The target was an EthD family reductase from Mycobacteriales.

Target sequence: MSASALLLAYVQPTSPADEPEFNRWYDEVHIPQLIERVPGVRGARRYHVADAQFAGAPAPANSYLTVYEIDSENIADTVAEINTAMSDGSLELTTTLDGEVSPPVMHVFQPA

Starting binder: DNKMLEAMPLSPEDKEKVRKLIEEAKRKGWTREEFRKGLVEILKDSNNPFAVIIFAANPEKLIQ

Predicted structure:
Amino acid sequence: MSASALLLAYVQPTSPADEPEFNRWYDEVHIPQLIERVPGVRGARRYHVADAQFAGAPAPANSYLTVYEIDSENIADTVAEINTAMSDGSLELTTTLDGEVSPPVMHVFQPA
Amino acid sequence: DNKMLEAMPLSPEDKEKVRKLIEEAKRKGWTREEFRKGLVEILKDSNNPFAVIIFAANPEKLIQ
Repeated sequence: MSASALLLAYVQPTSPADEPEFNRWYDEVHIPQLIERVPGVRGARRYHVADAQFAGAPAPANSYLTVYEIDSENIADTVAEINTAMSDGSLELTTTLDGEVSPPVMHVFQPA
Repeated sequence: DNKMLEAMPLSPEDKEKVRKLIEEAKRKGWTREEFRKGLVEILKDSNNPFAVIIFAANPEKLIQ
């Protein structure tokens, strides 16, 4: 549907061994907590890098992408609320999210 | 050098704030919770909202 903005988060589990817990935490804990805490975040979809790529494409540093749908009258306020919710210590932590080799990269996109 | 801190896409200013927090935590013998509260305070306006989640989850790796 038509969202006011998208937040794209490129992320990586710390290791293949951590990947199942990384996926559980993200799906069952992180996304639900964020949606509950930030009214302008309507939902999210998660993606994993596909086997199908353009020939010769280098492997991405982060193999997971979360696309959050932002539906609000003030995108900047919602982005600030997301930042606060993730940074104020209220969300459950995880040891499975890589911050060293392929740390999270996040960008907000709006309709062109 | 702290590999996790240096790898995180944070501003140089925010990285320096974390370095100083680590030194203070070591000097004062802070608990995990005291360090976590300090991280929240200095990073609440950072350009990477995952920083608190990652750093506070394993402070031993950050403090080393």

Every structure and every effect on binding described here was computed, and none was measured.

The first candidate combined Met4→Phe, Val40→His and Ile53→Phe, which were predicted to raise binding. On binder helix 4, Ile53 had touched target Trp25 and Met86, while the broader phenylalanine ring also reached His30, Glu92, Leu93 and Leu97, probably filling this largely hydrophobic patch better. His40 added a hydrogen bond to target Ser87 that valine's side chain could not make, and Phe4 settled against target Glu100. No swap could be credited alone, and all three entered the baseline.

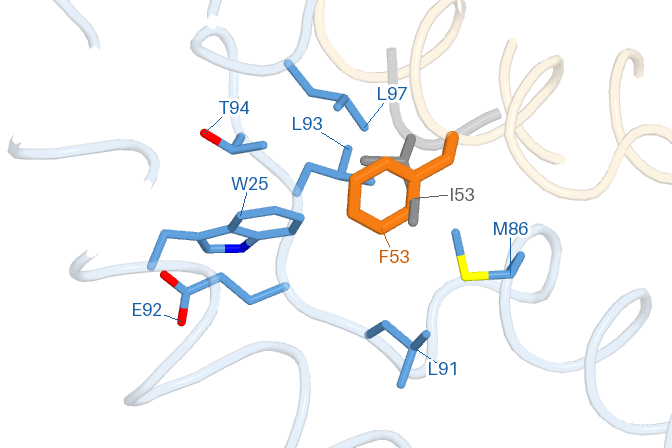
Ile53→Phe beside target Trp25, Met86 and Leu93, with the old side chain gray, the new one orange and target residues blue. These views use one predicted model apiece and draw its polar contacts as dashes; the description keeps to bonds found in a majority of the models.

With Asn48→Arg, Asn58→Lys and Lys61→Gln, the binder appeared in the prediction to bind far less tightly. The original residues had only grazed the target, and the variant could not be placed reliably, so contacts offered no explanation. The baseline stayed.

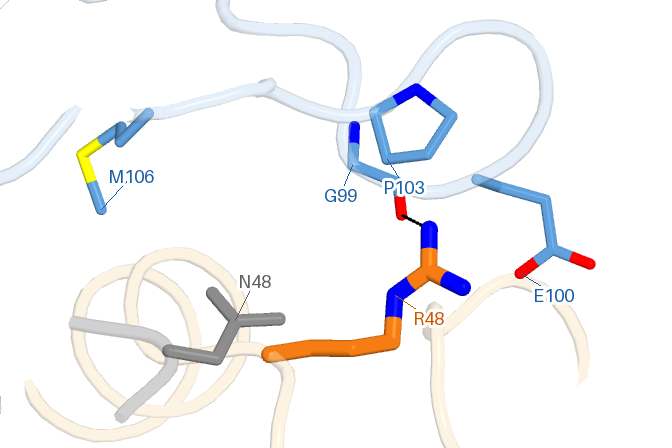
Asn48→Arg with target Glu100, Pro103 and Met106.

Together, Phe4→Ile, Phe50→Trp and Pro59→Phe enhanced predicted affinity. Trp50, on helix 4, kept phenylalanine's contacts with target Met86, Leu97, Pro104 and Met106 and added His30, suggesting room for a larger ring. Ile4 still lay against target Glu100, and position 59 made no lasting contact in either form. The three were carried forward together.

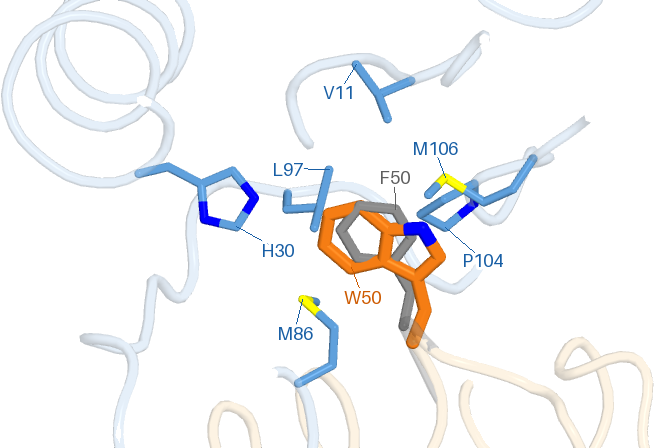
Phe50→Trp among target His30, Met86, Pro104 and Met106.

In the Pro9→Arg, Arg32→Glu and Lys61→Leu variant, the modelled hold on the target was much weaker. Loop residue Arg9 gained a hydrogen bond to the backbone of target Gly89, but Glu32 lost a faint contact with target Leu93, and Leu61 gave up lysine's salt bridge to target Glu100. Removing that charge pair may have contributed. The swaps were dropped.

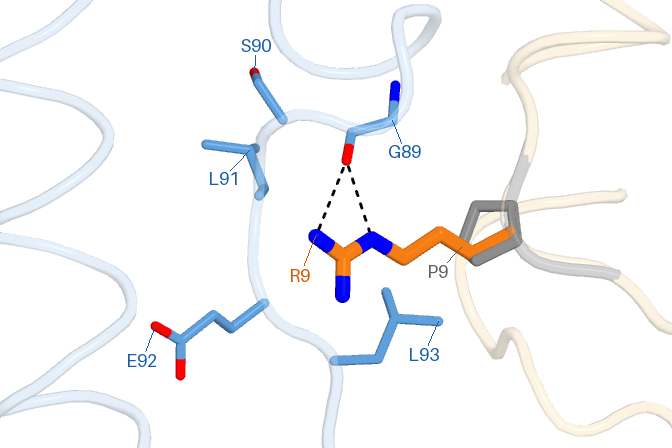
Pro9→Arg near target Gly89 and Leu93, with the old binder laid onto the new pose.

Pro49→Ala alone was predicted to make a far stronger binder. Proline, at the start of helix 4, had rested against target Asn83, Met86 and Met106. Alanine kept only Asn83, but the backbones of binder residues 47, 49 and 50 now all hydrogen-bonded to it. Proline has no backbone NH, so replacing it plausibly freed a donor and let this turn settle around the asparagine. This became the baseline.

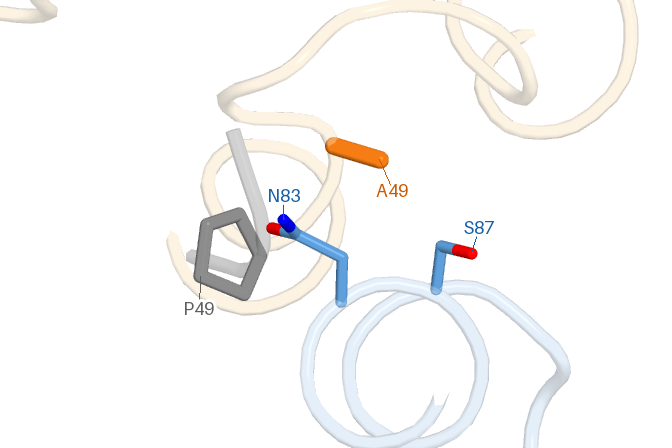
Pro49→Ala by target Asn83 and Ser87, with the old binder laid onto the new pose.

Against that baseline, the computed binding of Ile4→Leu, Arg36→Lys and Phe53→Leu was judged far worse. Leu53 lost target Trp25, Leu91 and Glu92, while Lys36, on helix 3, lost arginine's hydrogen bond to the backbone of target Ser87 and its contact with Asp88. Either loss could have outweighed Leu4's added contact with target Gly99.

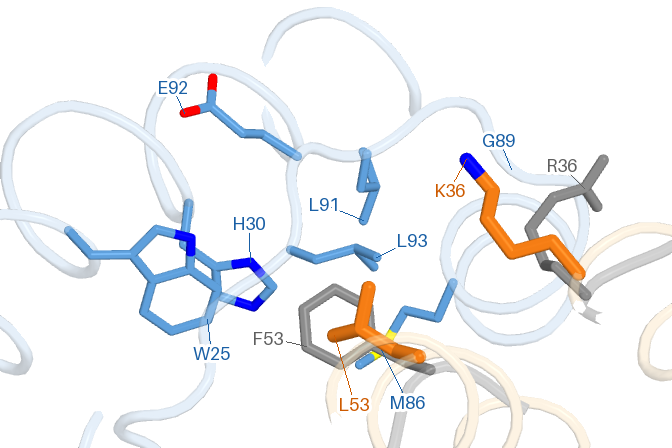
Phe53→Leu and Arg36→Lys with target Trp25, Met86, Gly89 and Leu93.

Introducing Ala7→Phe, Asn47→Ser and Phe53→Leu was expected to lower binding sharply. Ser47 preserved the backbone bond to target Asn83, but Phe7 only brushed target Glu100, where alanine had sat snugly. Leucine again fell short of target Trp25, and binder Arg36 lost its hydrogen bond despite being unchanged.

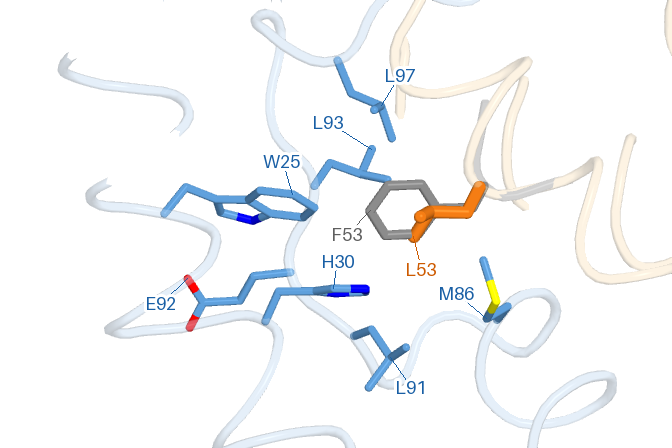
Phe53→Leu near target Trp25, Met86 and Leu93.

With Asn48→His, the modelled binder appeared to bind less tightly. Both side chains at this loop position made only glancing contact with target Asn83, so the contacts did not explain the decline.

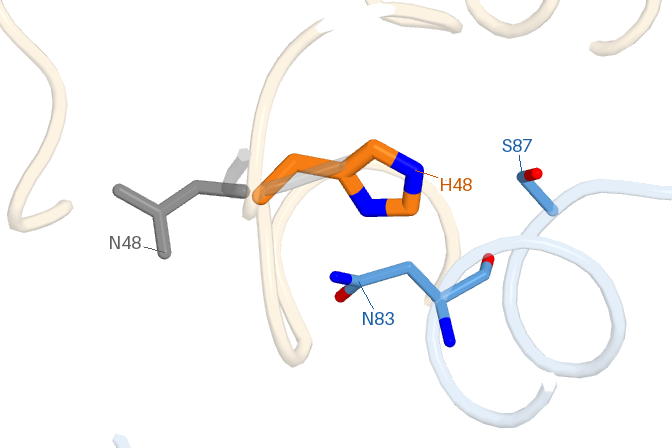
Asn48→His beside target Asn83 and Ser87.

The Lys3→Tyr swap was about neutral for predicted affinity. Both residues lay against target Glu100 from helix 1, suggesting that a positive charge was not essential there. The baseline kept lysine.

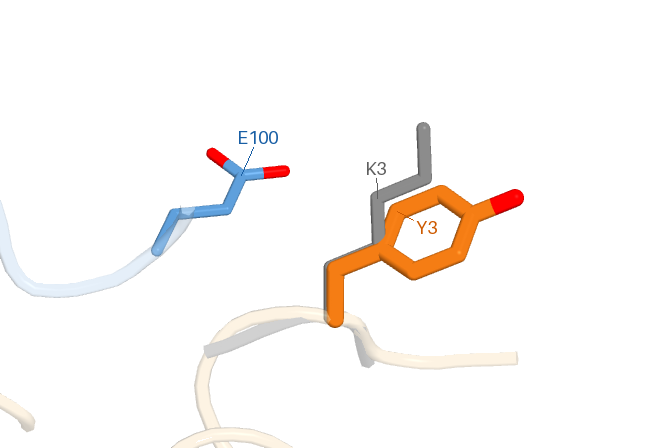
Lys3→Tyr next to target Glu100.

In the Arg36→Phe, Asn47→His and Ala56→Leu variant, the predicted hold was far weaker. Phe36 still covered target Asp88 and Gly89 but could not hydrogen-bond to Ser87, and binder His40 lost its bond to that serine too. His47 gave up the backbone bond to target Asn83, while Leu56 merely kept alanine's contact with target Leu93. The lost polar contacts were a likely cost.

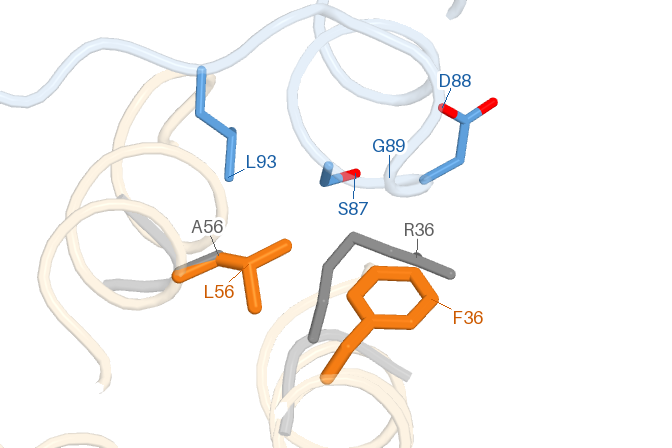
Arg36→Phe and Ala56→Leu with target Ser87, Asp88, Gly89 and Leu93.

The candidate carrying Lys3→Leu, Ile4→Met and Phe53→Trp was a weaker binder in the prediction. Both helix 1 positions stayed on target Glu100. Trp53 kept target Trp25, reached Thr94 and Leu97 and hydrogen-bonded to the Glu92 backbone, while its binder neighbor Ile54 lost Leu97. The extra bulk may have displaced that neighbor, though the swaps were not separated.

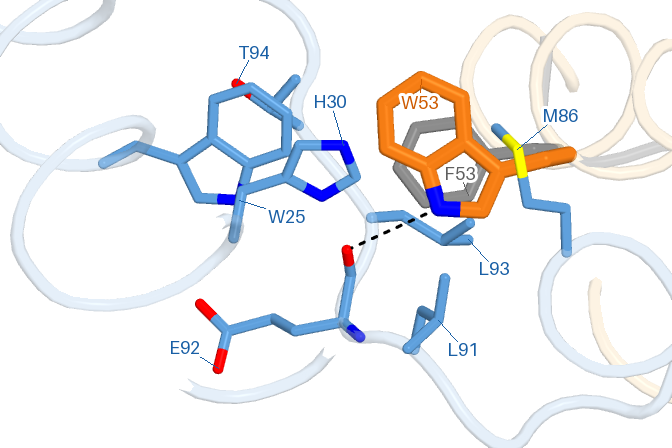
Phe53→Trp among target Trp25, Met86, Glu92 and Thr94.

Computed binding for Asn47→His, Asn48→Leu and Phe53→Asp was judged much worse than the baseline's. Both loop residues came away from target Asn83, and Asp53 lost target Trp25, Leu91 and Glu92. A short, charged side chain probably suited this greasy patch poorly, since burying a carboxylate means stripping away its water.

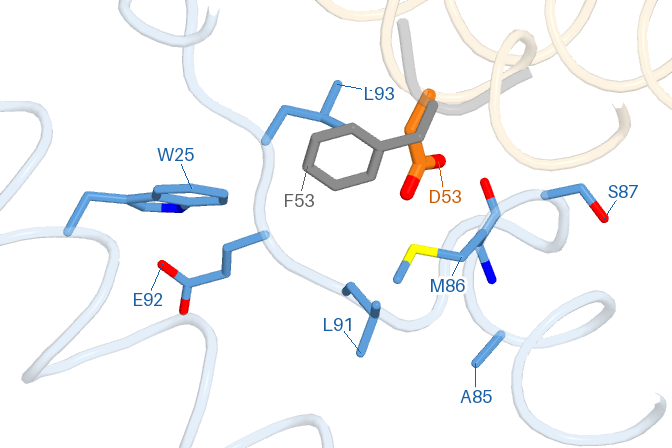
Phe53→Asp with target Trp25, Met86 and Leu93.

Introducing Phe53→Tyr alone was predicted to leave binding essentially intact. Tyrosine lost target Trp25 but kept Met86 and Leu93 and made hydrogen bonds to the backbones of Glu92 and Thr94. The gains and losses may have roughly cancelled, and phenylalanine stayed.

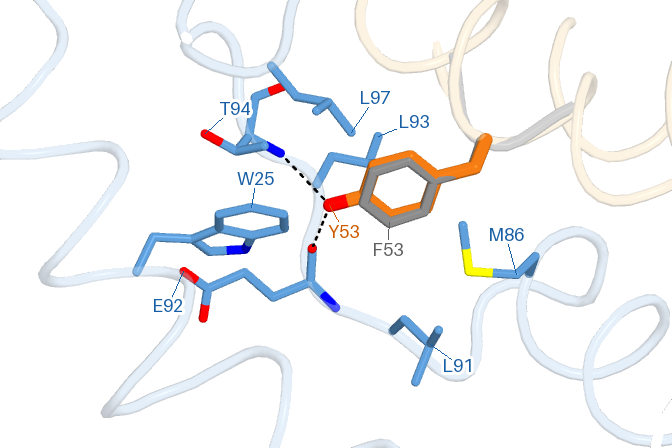
Phe53→Tyr among target Trp25, Met86, Glu92 and Thr94.

With Trp50→Arg, Phe53→Tyr and Ala57→Ile, the binder appeared in the model to bind much less tightly. Arg50 hydrogen-bonded to the backbone of target Pro104 but lost Met86, and binder residues 47 and 50 both let go of target Asn83. Ile57 met target Leu97, while Tyr53 lacked its earlier hydrogen bonds. Since tyrosine alone had been tolerated, the other swaps or the combination were probably responsible.

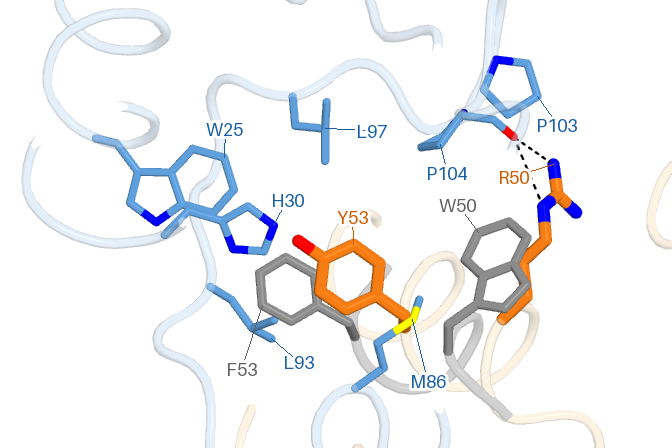
Phe53→Tyr and Trp50→Arg with target Met86, Leu93, Leu97 and Pro104.

The Val52→Ala, Phe53→Trp and Ala57→Gly swaps greatly reduced predicted affinity. Ala52 still touched target Ser87, and Gly57 remained at the interface's edge. Trp53 reached target His30 and Leu97 but lost the backbone-to-backbone bond with Met86, and binder Arg36 moved off target Ser87 and Asp88. Glycine's flexibility might also have loosened helix 4.

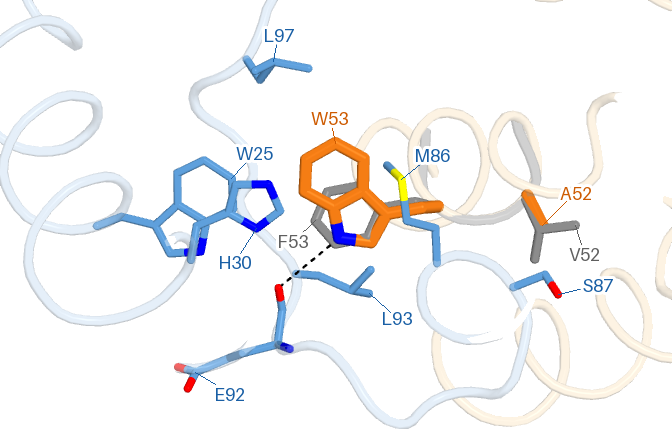
Phe53→Trp and Val52→Ala with target Trp25, His30, Met86 and Ser87.

In the Arg36→Lys, Trp50→Phe and Lys61→His variant, the computed hold was much weaker. Phe50 touched more target residues than tryptophan had, adding Val11 and Leu97, yet the backbone bonds to target Asn83 disappeared. Lys36 lost the bond to target Ser87, and His61 the salt bridge to Glu100. Wider packing apparently could not replace these polar links.

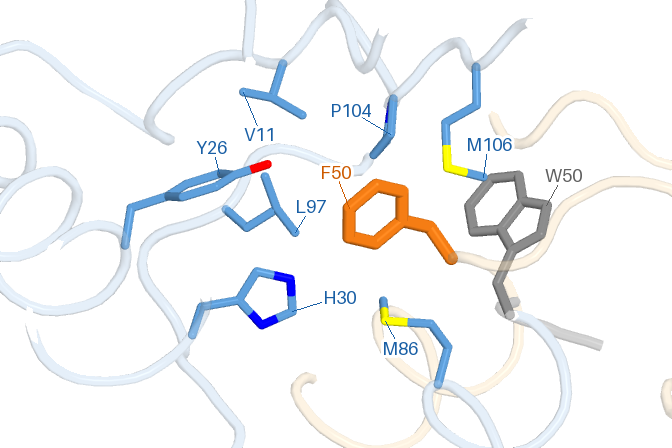
Trp50→Phe among target Val11, Met86, Leu97 and Pro104.

The candidate with Val52→Leu, Phe53→Leu and Ala57→Gly was predicted to be a far weaker binder. Leu53 retained only target Leu93, and Gly57 added nothing. Leu52 stayed on target Ser87, but binder His40 lost that serine, perhaps crowded out. The baseline was unchanged.

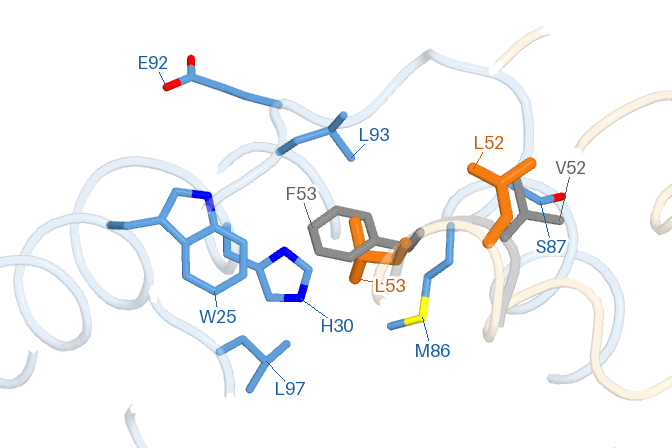
Phe53→Leu and Val52→Leu with target Trp25, Met86, Ser87 and Leu93.

The best design overall was therefore the Pro49→Ala candidate, which also carried Met4→Ile, Val40→His, Phe50→Trp, Ile53→Phe and Pro59→Phe. It was predicted to bind far better than the starting binder, with a confidently modelled interface.

Final binder: DNKILEAMPLSPEDKEKVRKLIEEAKRKGWTREEFRKGLHEILKDSNNAWAVFIFAANFEKLIQ

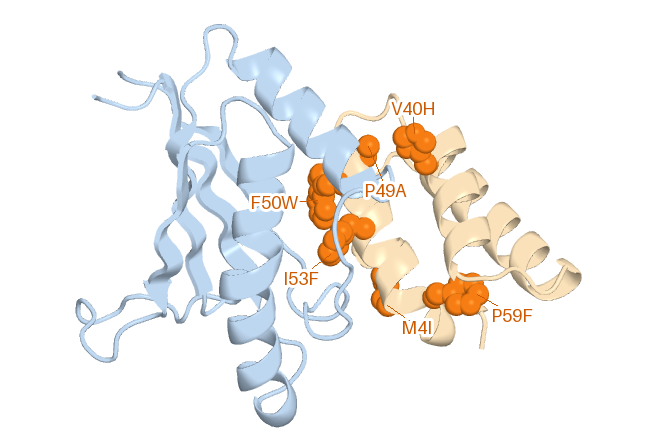
The final complex, with the target pale blue, the binder pale orange and side chains that differ from the start as orange spheres.

For this target, the predictions favored an interface built on binder helix 4. The clearest lesson was alanine rather than proline at 49, with the backbone of residues 47, 49 and 50 bonding to target Asn83. They also favored tryptophan at 50 against target Met86, Pro104 and Met106, and phenylalanine or tyrosine at 53 against Met86 and Leu93. Around that core, the preferred design used Arg36 and His40 to hydrogen-bond to target Ser87, and Lys61 to pair with target Glu100, while position 3 tolerated tyrosine.

The predictions disfavored histidine at 48, and candidates with leucine, aspartate or tryptophan at 53, arginine at 50, glycine at 57, or a replacement for Arg36 or Lys61. Apart from histidine at 48, those swaps came only in combinations, so their individual costs remained uncertain.